Candidate Replacements in a Nanobody against a Bacteroidota Phosphoesterase

Target, a phosphoesterase from Bacteroidota (possibly one domain of it): MSTKIALISDSHSYIDHKTLQYLESVDEIWHAGDIGALQVMEQLPVEKRVRAVFGNIDDEACRARYPEWDAFEVEGIKVLMTHIGGKPPRYAKGVWSRIKAEMPQVFICGHSHICKVEFDQKLNCLYMNPGAIGQQGFHQMRTMLLFELSDGKIKNLQVVELGRRGR

Starting nanobody, the first parent sequence, numbered sequentially along the chain: EVQLVESGGGLVQPGGSLRLSCAASGSIDGILLHAWYRQAPGKGRELVAGIEITGSTNYADSVKGRFTISRDNAKNTLYLQMNSLRPEDTAVYYCAFLVLDIRLGKPIDYWGQGTLVTVSS

A model of the two together, with the target as the first chain:
């Protein structure tokens, strides 16, 4: 059995048609925070499973609807998601300890707007940051990740370039 | 099951150039890193250059500006262009693909058998 995932982050109130086309093709949509206006989430296909965390720019309405940390399991893969994660080997405050306590196979964050996928051998954990789908920030290219989860494996992992920022 | 085969090594004078090629038999899904490593006599294996799944490249400090990594996805081939070669670049060069299989708790490494590069006057 296989579950198709689109992983996005840092929309900052912006989601375009190109991004939405990719989201139609998956089973679950994961948003790693800095959503901005909740209208972003209202535009997502209603029949898809949505998992999200809030980020540092998100207001009280967003924070009331989504948690700061989300721990879940899909296809036998344990996932831990939060917005401000840092990156290997220098994780943000409290992140390394939380990963050790939760023992996820996949850790997901956003915030940096820089797409990164790396296996951390010390934590035995796959680090993922999809970069930003939005127009605000210092990133030059808007990105997201697409992949499939099946029986403890990640398959067909792709970095999708959505266009240059500001265009 | 997947085989990586390097070619293009040999003897070259200091200041010369070589282009290494690495051909993969079959298709591999989930590659986190396409990389070249090298191992000089009596030393450990070190990363020379890599292309991450994001398209980002990285180089060892000792080769920056002289070596260029590239890949041709249609031919399933990885390349290393080595310019301005120095005697300290003498090593066996290995092609490696790091593939994610999280059931094992670490990436699965596919390695070639290596190709010898000798830089000598």
């Amino acid at each position: 059995m296989s579950t198709k995932i689109a992983l996005i982050s840092d929309s900052h109130s912006y989601i375009d048609h190109k991004t939405l086309q990719y989201l139609e093709s998956v089973d679950e949509i994961w948003h790693a925070g800095d959503i901005g206006a909740l209208q972003v989430m209202e535009q997502l296909p209603v029949e898809k499973r949505v998992r999200a965390v809030f980020g540092n720019i998100d207001d009280e309405a967003c924070r009331a609807r989504y948690p700061e940390w989300d721990a879940f399991e899909v296809e036998g893969i344990k996932v831990l998601m939060t917005h401000i994660g840092g990156k290997p080997p220098r994780y943000a405050k409290g992140v390394w300890s939380r990963i050790k306590a939760e023992m996820p196979q996949v850790f997901i964050c956003g915030h940096s707007h820089i797409c990164k996928v790396e296996f951390d051998q010390k934590l035995n954990c796959l680090y993922m940051n999809p970069g930003a789908i939005g127009q605000q920030g210092f990133h030059q290219m808007r990105t997201m990740l697409l992949f499939e989860l099946s029986d403890g494996k990640i398959k067909n992992l792709q970095v999708v370039e959505l266009g240059r920022r500001g265009r | 099951e997947v085989q990586l085969v390097e070619s293009g090594g040999g003897l070259v004078q200091p200041g010369g150039s070589l282009r290494l090629s690495c051909a993969a038999s079959g298709s591999i899904d989930g590659i986190l890193l396409h990389a070249w490593y090298r191992q000089a006599p009596g030393k450990g294996r070190e990363l020379v250059a890599g292309i991450e799944i994001t398209g980002s490249t990285n180089y060892a400090d000792s080769v920056k500006g002289r070596f260029t990594i590239s890949r041709d996805n249609a031919k399933n081939t990885l390349y290393l262009q080595m310019n301005s070669l120095r005697p300290e670049d003498t090593a066996v060069y290995y092609c490696a693909f790091l593939v994610l299989d999280i059931r094992l708790g670490k990436p699965i490494d596919y390695w070639g058998q290596g190709t010898l590069v000798t830089v000598s006057s």

Every structure and every outcome below was computed, not measured: each effect was inferred by comparing how a structure prediction model rated the interface before and after the replacements.

1. I53->A with G105->R on the target: a probable wash. In CDR2 of the binder, I53 had packed on the target's V117 and L157, whereas A53 only grazed L157 and V159. In CDR3, G105 had made slight contact with F119 and N124; the side chain of R105 hydrogen-bonded to the backbone of M103 and P104 and lay against Q105 and N124. The smaller alanine may have given up about as much as the arginine gained, though the pair was not separated. The parent sequence was kept.

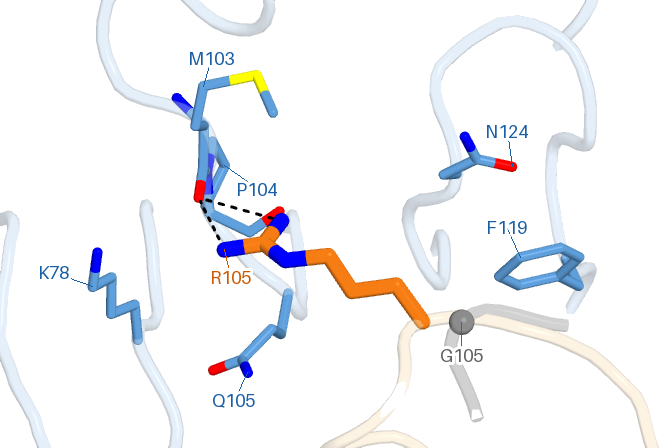
Close-up of G105->R near target residues K78, M103, P104, Q105, F119 and N124, with the old side chain in gray, the new one in orange and the target's residues in blue. Only one of the repeated predictions is pictured each time, with dashes for its possible hydrogen bonds; the text follows the consensus of the predictions, so the two can differ.

2. The I53->Y and I102->R double mutation was predicted to compromise affinity for the target. I53 had rested on V117 and L157 of the target, and I102, in CDR3, on G152, K153 and I154. Neither new side chain was placed reliably, so its contacts cannot be described. A plausible reason is that R102 brought a positive charge close to the target's K153, where a nonpolar side chain had sat. The tyrosine may have contributed too. The parent sequence was unchanged.

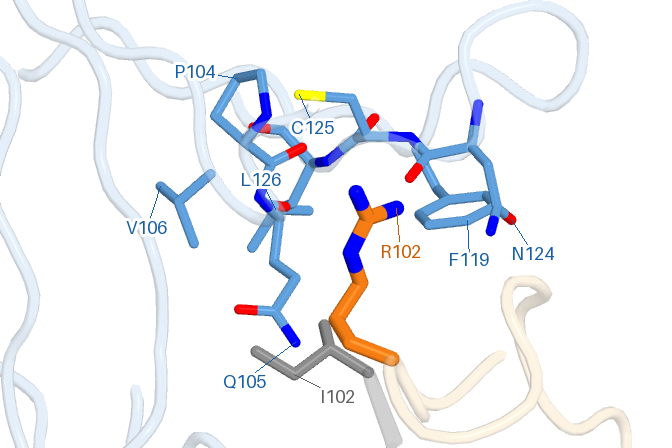
Close-up of I102->R, laid onto the earlier design's pose, with target residues P104, Q105, V106, F119, N124, C125 and L126.

3. With D29->F and K106->R in place, the binder appeared, by prediction, to underperform the parent sequence. D29, in CDR1, had packed on the target's K155 and hydrogen-bonded through its side chain to the backbone of N156. K106, in CDR3, had packed on F119. The model settled on no dependable placement for either replacement. Phenylalanine cannot form a side-chain hydrogen bond, which may explain the loss at position 29; K106->R kept the positive charge, but its share remained untested. The candidate was set aside.

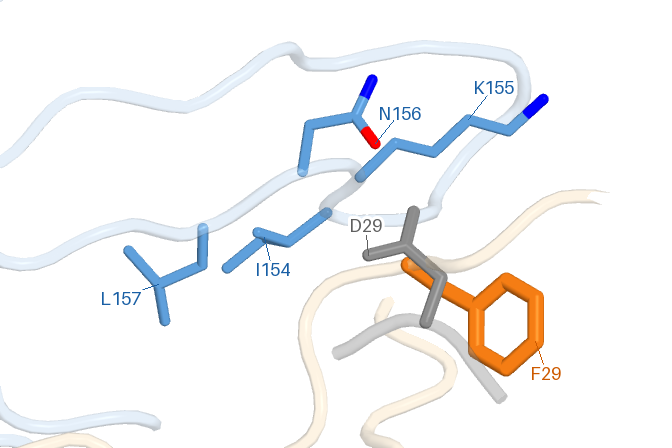
Close-up of D29->F with target residues I154, K155, N156 and L157.

4. The interaction made by the K106->N, P107->V variant was predicted to keep the strength of the parent sequence. Both positions lie in CDR3, and both original residues had packed on the target's F119. N106 made only slight contact with F119 and N124, while V107 stayed against F119, where the binder's L100 joined it. Elsewhere, the salt bridge from E52 to K116 and the packing of T54 on C115 disappeared. Continued nonpolar contact with F119 may have balanced these losses. The parent sequence stood.

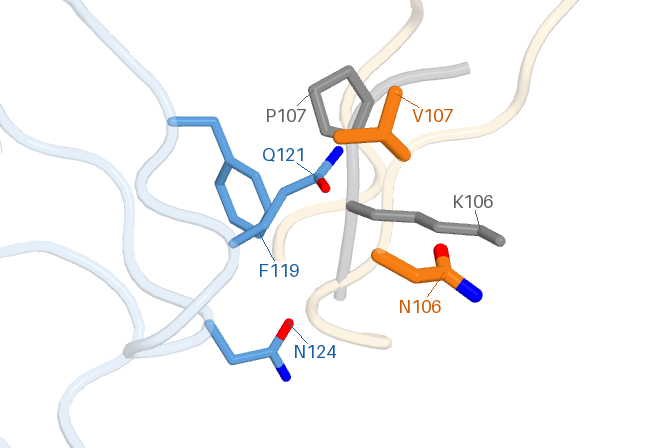
Close-up of K106->N and P107->V with target residues F119, Q121 and N124.

5. Grafting D29->E and T54->E onto the parent sequence was predicted to loosen its grip on the target. D29 had held K155 and the backbone of N156; T54, in CDR2, had packed on C115 and K116. The variant's pose was too uncertain to show what either glutamate did. Charge offers no ready explanation, since D29->E preserved the negative charge and E54 would have lain near the positively charged K116. The contacts leave the result unexplained, and the replacements were not carried forward.

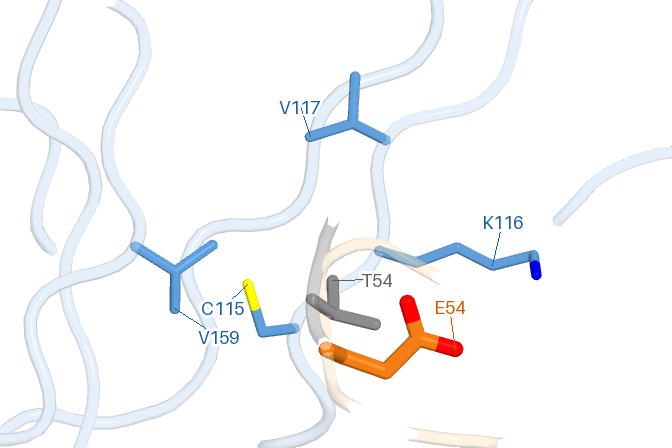
Close-up of T54->E with target residues C115, K116, V117 and V159.

6. T54->Y with L100->I on the target: a probable impairment. T54 had packed on the target's C115 and K116, and L100, in CDR3, on L126 and I154. No trustworthy position emerged for either new side chain. Isoleucine is nonpolar and close to leucine in size, whereas tyrosine is much larger than threonine, so crowding at position 54 is one possible cause. It would also suit the bulkier glutamate of the previous candidate, but neither was tested alone. The parent sequence remained in place.

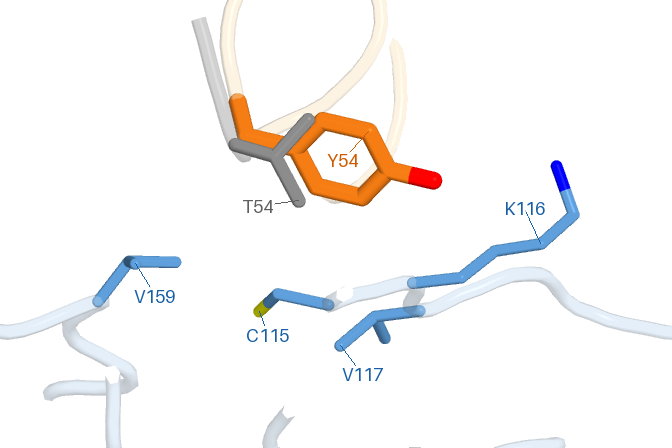
Close-up of T54->Y with target residues C115, K116, V117 and V159.

7. The G105->R and P107->L double mutation was predicted to boost affinity for the target, and by a large margin. Where G105 had made slight contact, the side chain of R105 hydrogen-bonded to the backbone of M103 and P104 and packed on M103, Q105 and N124. L107 kept the contact with F119 and added Q121. Nearby, T54 exchanged C115 for V117, L100 gained F119 and I102 gained Q105. The arginine's new hydrogen bonds probably helped, but the leucine arrived with it and the credit cannot be divided. This candidate became the parent sequence.

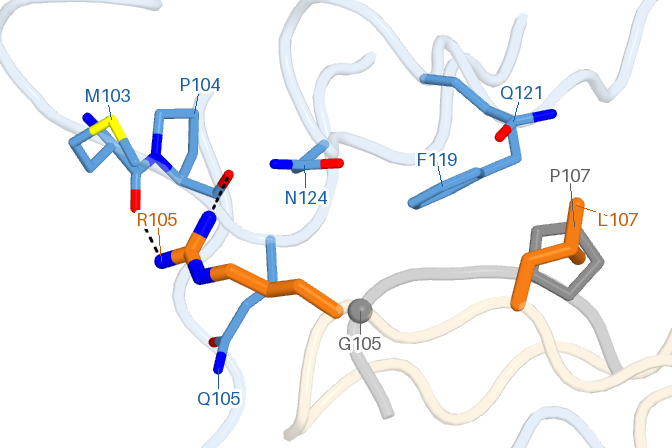
Close-up of G105->R and P107->L with target residues M103, P104, Q105, F119, Q121 and N124.

8. With L100->R and R105->Y in place, the binder appeared, by prediction, to underperform the parent sequence badly. L100 had packed on the target's F119 and L126, and R105 had held the backbone of M103 and P104 while lying against M103, Q105 and N124. Neither new contact set could be read with confidence. R100 would have put a charge beside two nonpolar target residues, a likely handicap, but the loss of R105 could have mattered as much. The parent sequence was retained.

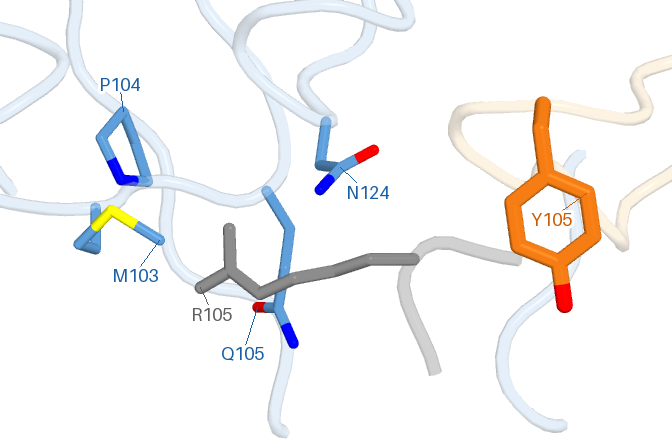
Close-up of R105->Y, laid onto the earlier design's pose, with target residues M103, P104, Q105 and N124.

9. The interaction made by the D101->N, R105->I variant was predicted to lose a great deal of strength against the parent sequence. D101, in CDR3, had only skimmed the target's G152 and K153, whereas R105 had supplied hydrogen bonds to M103 and P104 along with broad packing. The new arrangement was not resolved reliably. Isoleucine has no side chain group able to form those hydrogen bonds, which probably counted against it, although D101->N was not tested separately. The replacements were dropped.

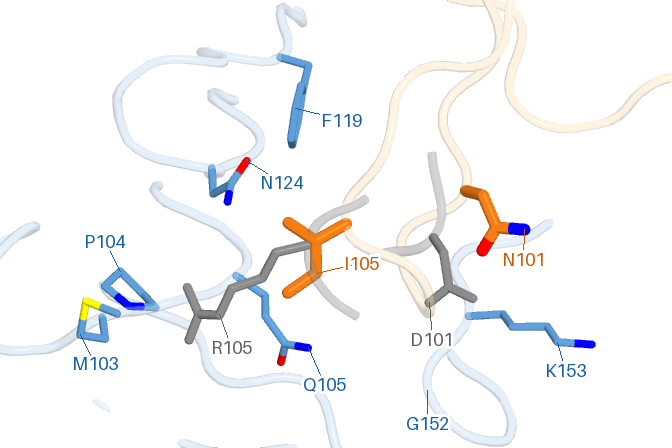
Close-up of D101->N and R105->I with target residues M103, P104, Q105, F119, N124, G152 and K153.

10. Grafting I102->L and R103->L onto the parent sequence was predicted to leave its grip on the target about the same. I102 had packed on I77, Q105, K153 and I154; L102 kept I77 and Q105, exchanged the other two for V106 and L126, and preserved the backbone hydrogen bond with G152. R103, also in CDR3, had bonded through its side chain to the backbone of E75 and through its own backbone to Q105. L103 had neither bond, but packed on I77 as well as G152. That added nonpolar contact may have offset the lost bonds. The parent sequence did not change.

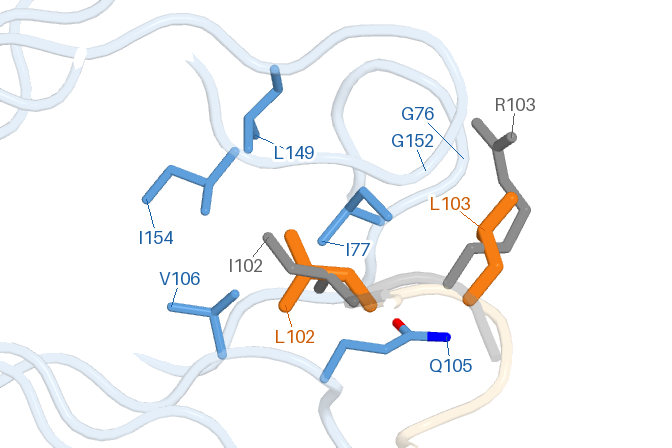
Close-up of I102->L and R103->L with target residues G76, I77, Q105, V106, L149, G152 and I154.

11. I53->M with R105->V on the target: a probable impairment, and a large one. I53 had packed on the target's V117 and L157, and R105 had held the backbone of M103 and P104. The model gave no secure view of the replacements. Methionine is nonpolar like isoleucine, while valine is shorter than arginine and cannot form side-chain hydrogen bonds, so position 105 is the likelier source of the loss. That remains an inference from a paired change. The parent sequence was kept.

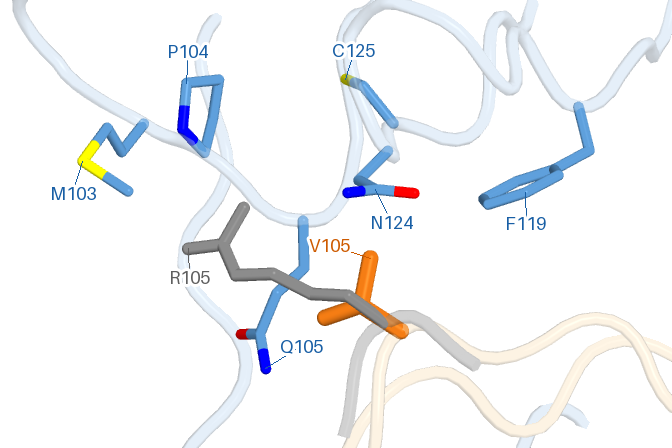
Close-up of R105->V with target residues M103, P104, Q105, F119, N124 and C125.

12. The D101->Q and I102->L double mutation was predicted to boost affinity for the target. Q101 touched G152 lightly and no longer reached K153. L102 kept I77, Q105, K153 and the backbone hydrogen bond with G152, gave up I154, and added V106 and L126. R103 gained a backbone hydrogen bond with G152, and the side chain of R105 gained one to the backbone of N124. Leucine's fit among nonpolar residues may have helped, yet the same I102->L had brought no net gain beside R103->L, so the share due to D101->Q is open. This candidate became the parent sequence.

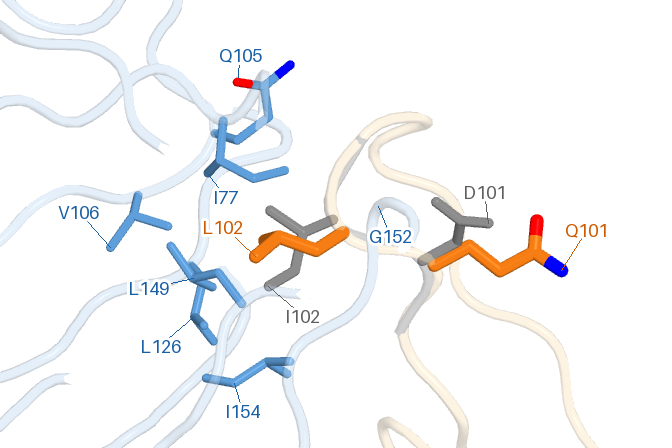
Close-up of D101->Q and I102->L with target residues I77, Q105, V106, L126, L149, G152 and I154.

13. With L102->R and L107->T in place, the binder appeared, by prediction, to fall far short of the parent sequence. L102 had packed on the target's I77, Q105, V106, L126 and K153, and L107 on F119 and Q121. The pose of the variant was not dependable. Arginine would have placed a positive charge among nonpolar residues and near K153, a probable penalty, as with the earlier arginine at this position. The part played by threonine is unknown. The parent sequence was retained.

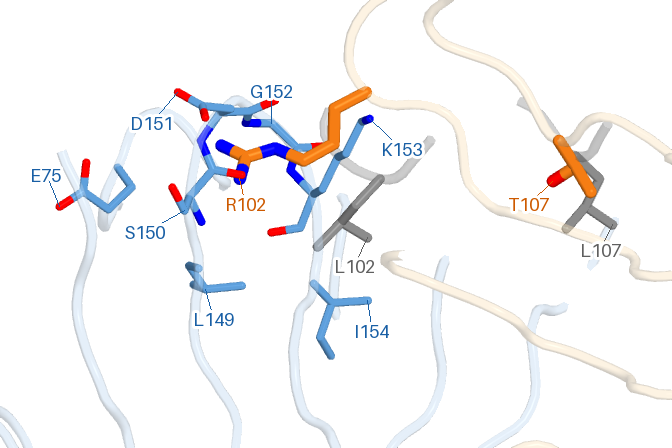
Close-up of L102->R and L107->T, laid onto the earlier design's pose, with target residues E75, L149, S150, D151, G152, K153 and I154.

14. The interaction made by the I28->L, L33->Y variant was predicted to gain strength over the parent sequence. Both positions belong to CDR1, and neither the old nor the new side chains held any steady contact with the target. The contacts therefore do not explain the result. An indirect effect on the shape of the binder is possible, but nothing here demonstrates it or shows which replacement mattered. Both were carried forward in the new parent sequence.

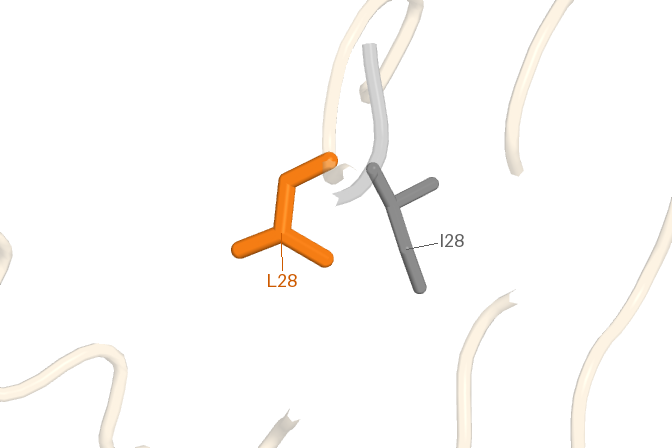
Close-up of I28->L, with no target residue close enough to be drawn.

15. Grafting G30->N and L32->F onto the parent sequence was predicted to loosen its grip on the target. G30, in CDR1, had shared a backbone hydrogen bond with the target's I154; N30 lost it and packed on K153. F32 covered more of the target than L32 had, extending from L126 to V117, E118 and F119. However, D29 left K155, I53 left V117, and R105 lost its bond to P104, while L102 gained I154. The larger phenylalanine may have displaced its neighbors, though asparagine could share the blame. The parent sequence stood.

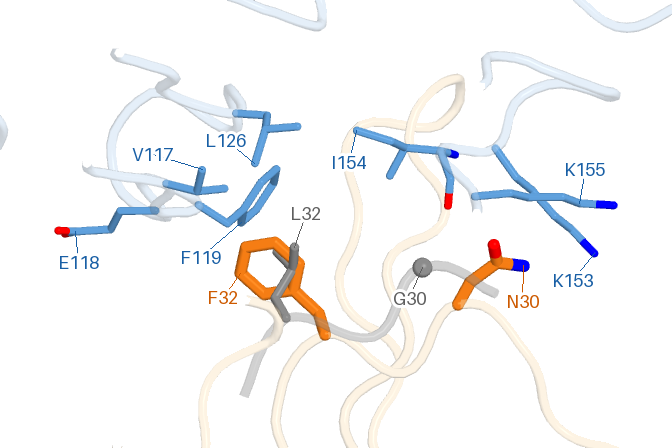
Close-up of G30->N and L32->F with target residues V117, E118, F119, L126, K153, I154 and K155.

16. Q101->D with R105->G on the target: a probable impairment, and a large one. D101 touched G152 and K153 as lightly as Q101 had. G105 retained only faint contact with F119 and N124, in place of the hydrogen bonds from R105 to the backbone of M103, P104 and N124. R103 also lost its bond to E75, and L32 its packing on L126; L102 exchanged K153 for I154 and gained a backbone bond to Q105. Glycine's lack of a side chain probably accounts for much of the loss. The replacements were rejected.

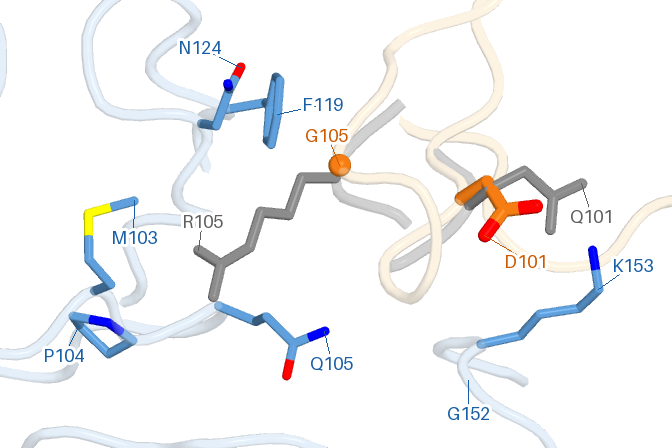
Close-up of Q101->D and R105->G with target residues M103, P104, Q105, F119, N124, G152 and K153.

The overall best was therefore the candidate of paragraph 14, which combined I28->L, L33->Y, D101->Q, I102->L, G105->R and P107->L. It was predicted to bind far better than the starting nanobody.

Final nanobody: EVQLVESGGGLVQPGGSLRLSCAASGSLDGILYHAWYRQAPGKGRELVAGIEITGSTNYADSVKGRFTISRDNAKNTLYLQMNSLRPEDTAVYYCAFLVLQLRLRKLIDYWGQGTLVTVSS

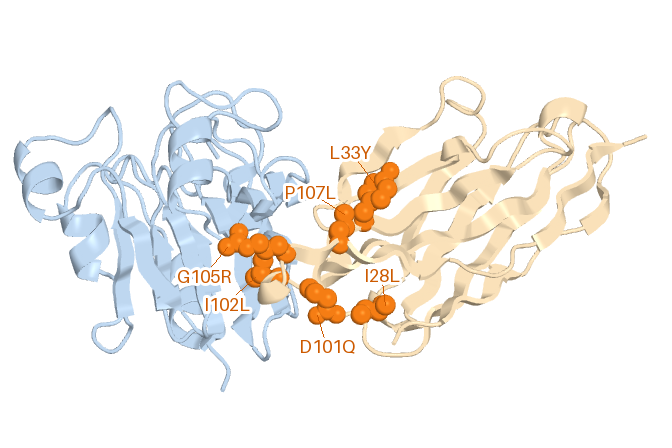
The whole final complex, with the target in pale blue, the binder in pale orange and the side chains that differ from the start shown as orange spheres.

Taken together, the predictions favor a binder whose CDR3 carries most of the interface. Position 105 wants a long, positively charged arginine able to hydrogen-bond to the target backbone at M103, P104 and N124. Tyrosine, isoleucine, valine and glycine there all came with large predicted losses, though always beside a second replacement. Position 102 wants a nonpolar side chain of medium size against I77, V106 and L126: isoleucine and leucine served, while arginine fared poorly twice. Position 107 favors a nonpolar residue on F119, with leucine part of the largest gain, and position 100 favors leucine against F119 and L126. Position 103 tolerated leucine for arginine in one pairing.

In the other loops, D29 beside K155 and N156, and the small T54 near K116 and V117, are best left alone, since each replacement tried there belonged to a weaker pair. G30 and L32 also appear worth keeping. Position 53 suits a nonpolar residue facing V117 and L157, but its tests were confounded. The benefit seen with changes at 28, 33 and 101 has no clear contact-based cause. What the predictions advise against is giving up R105, placing a positive charge at 100 or 102, and adding bulk at 54.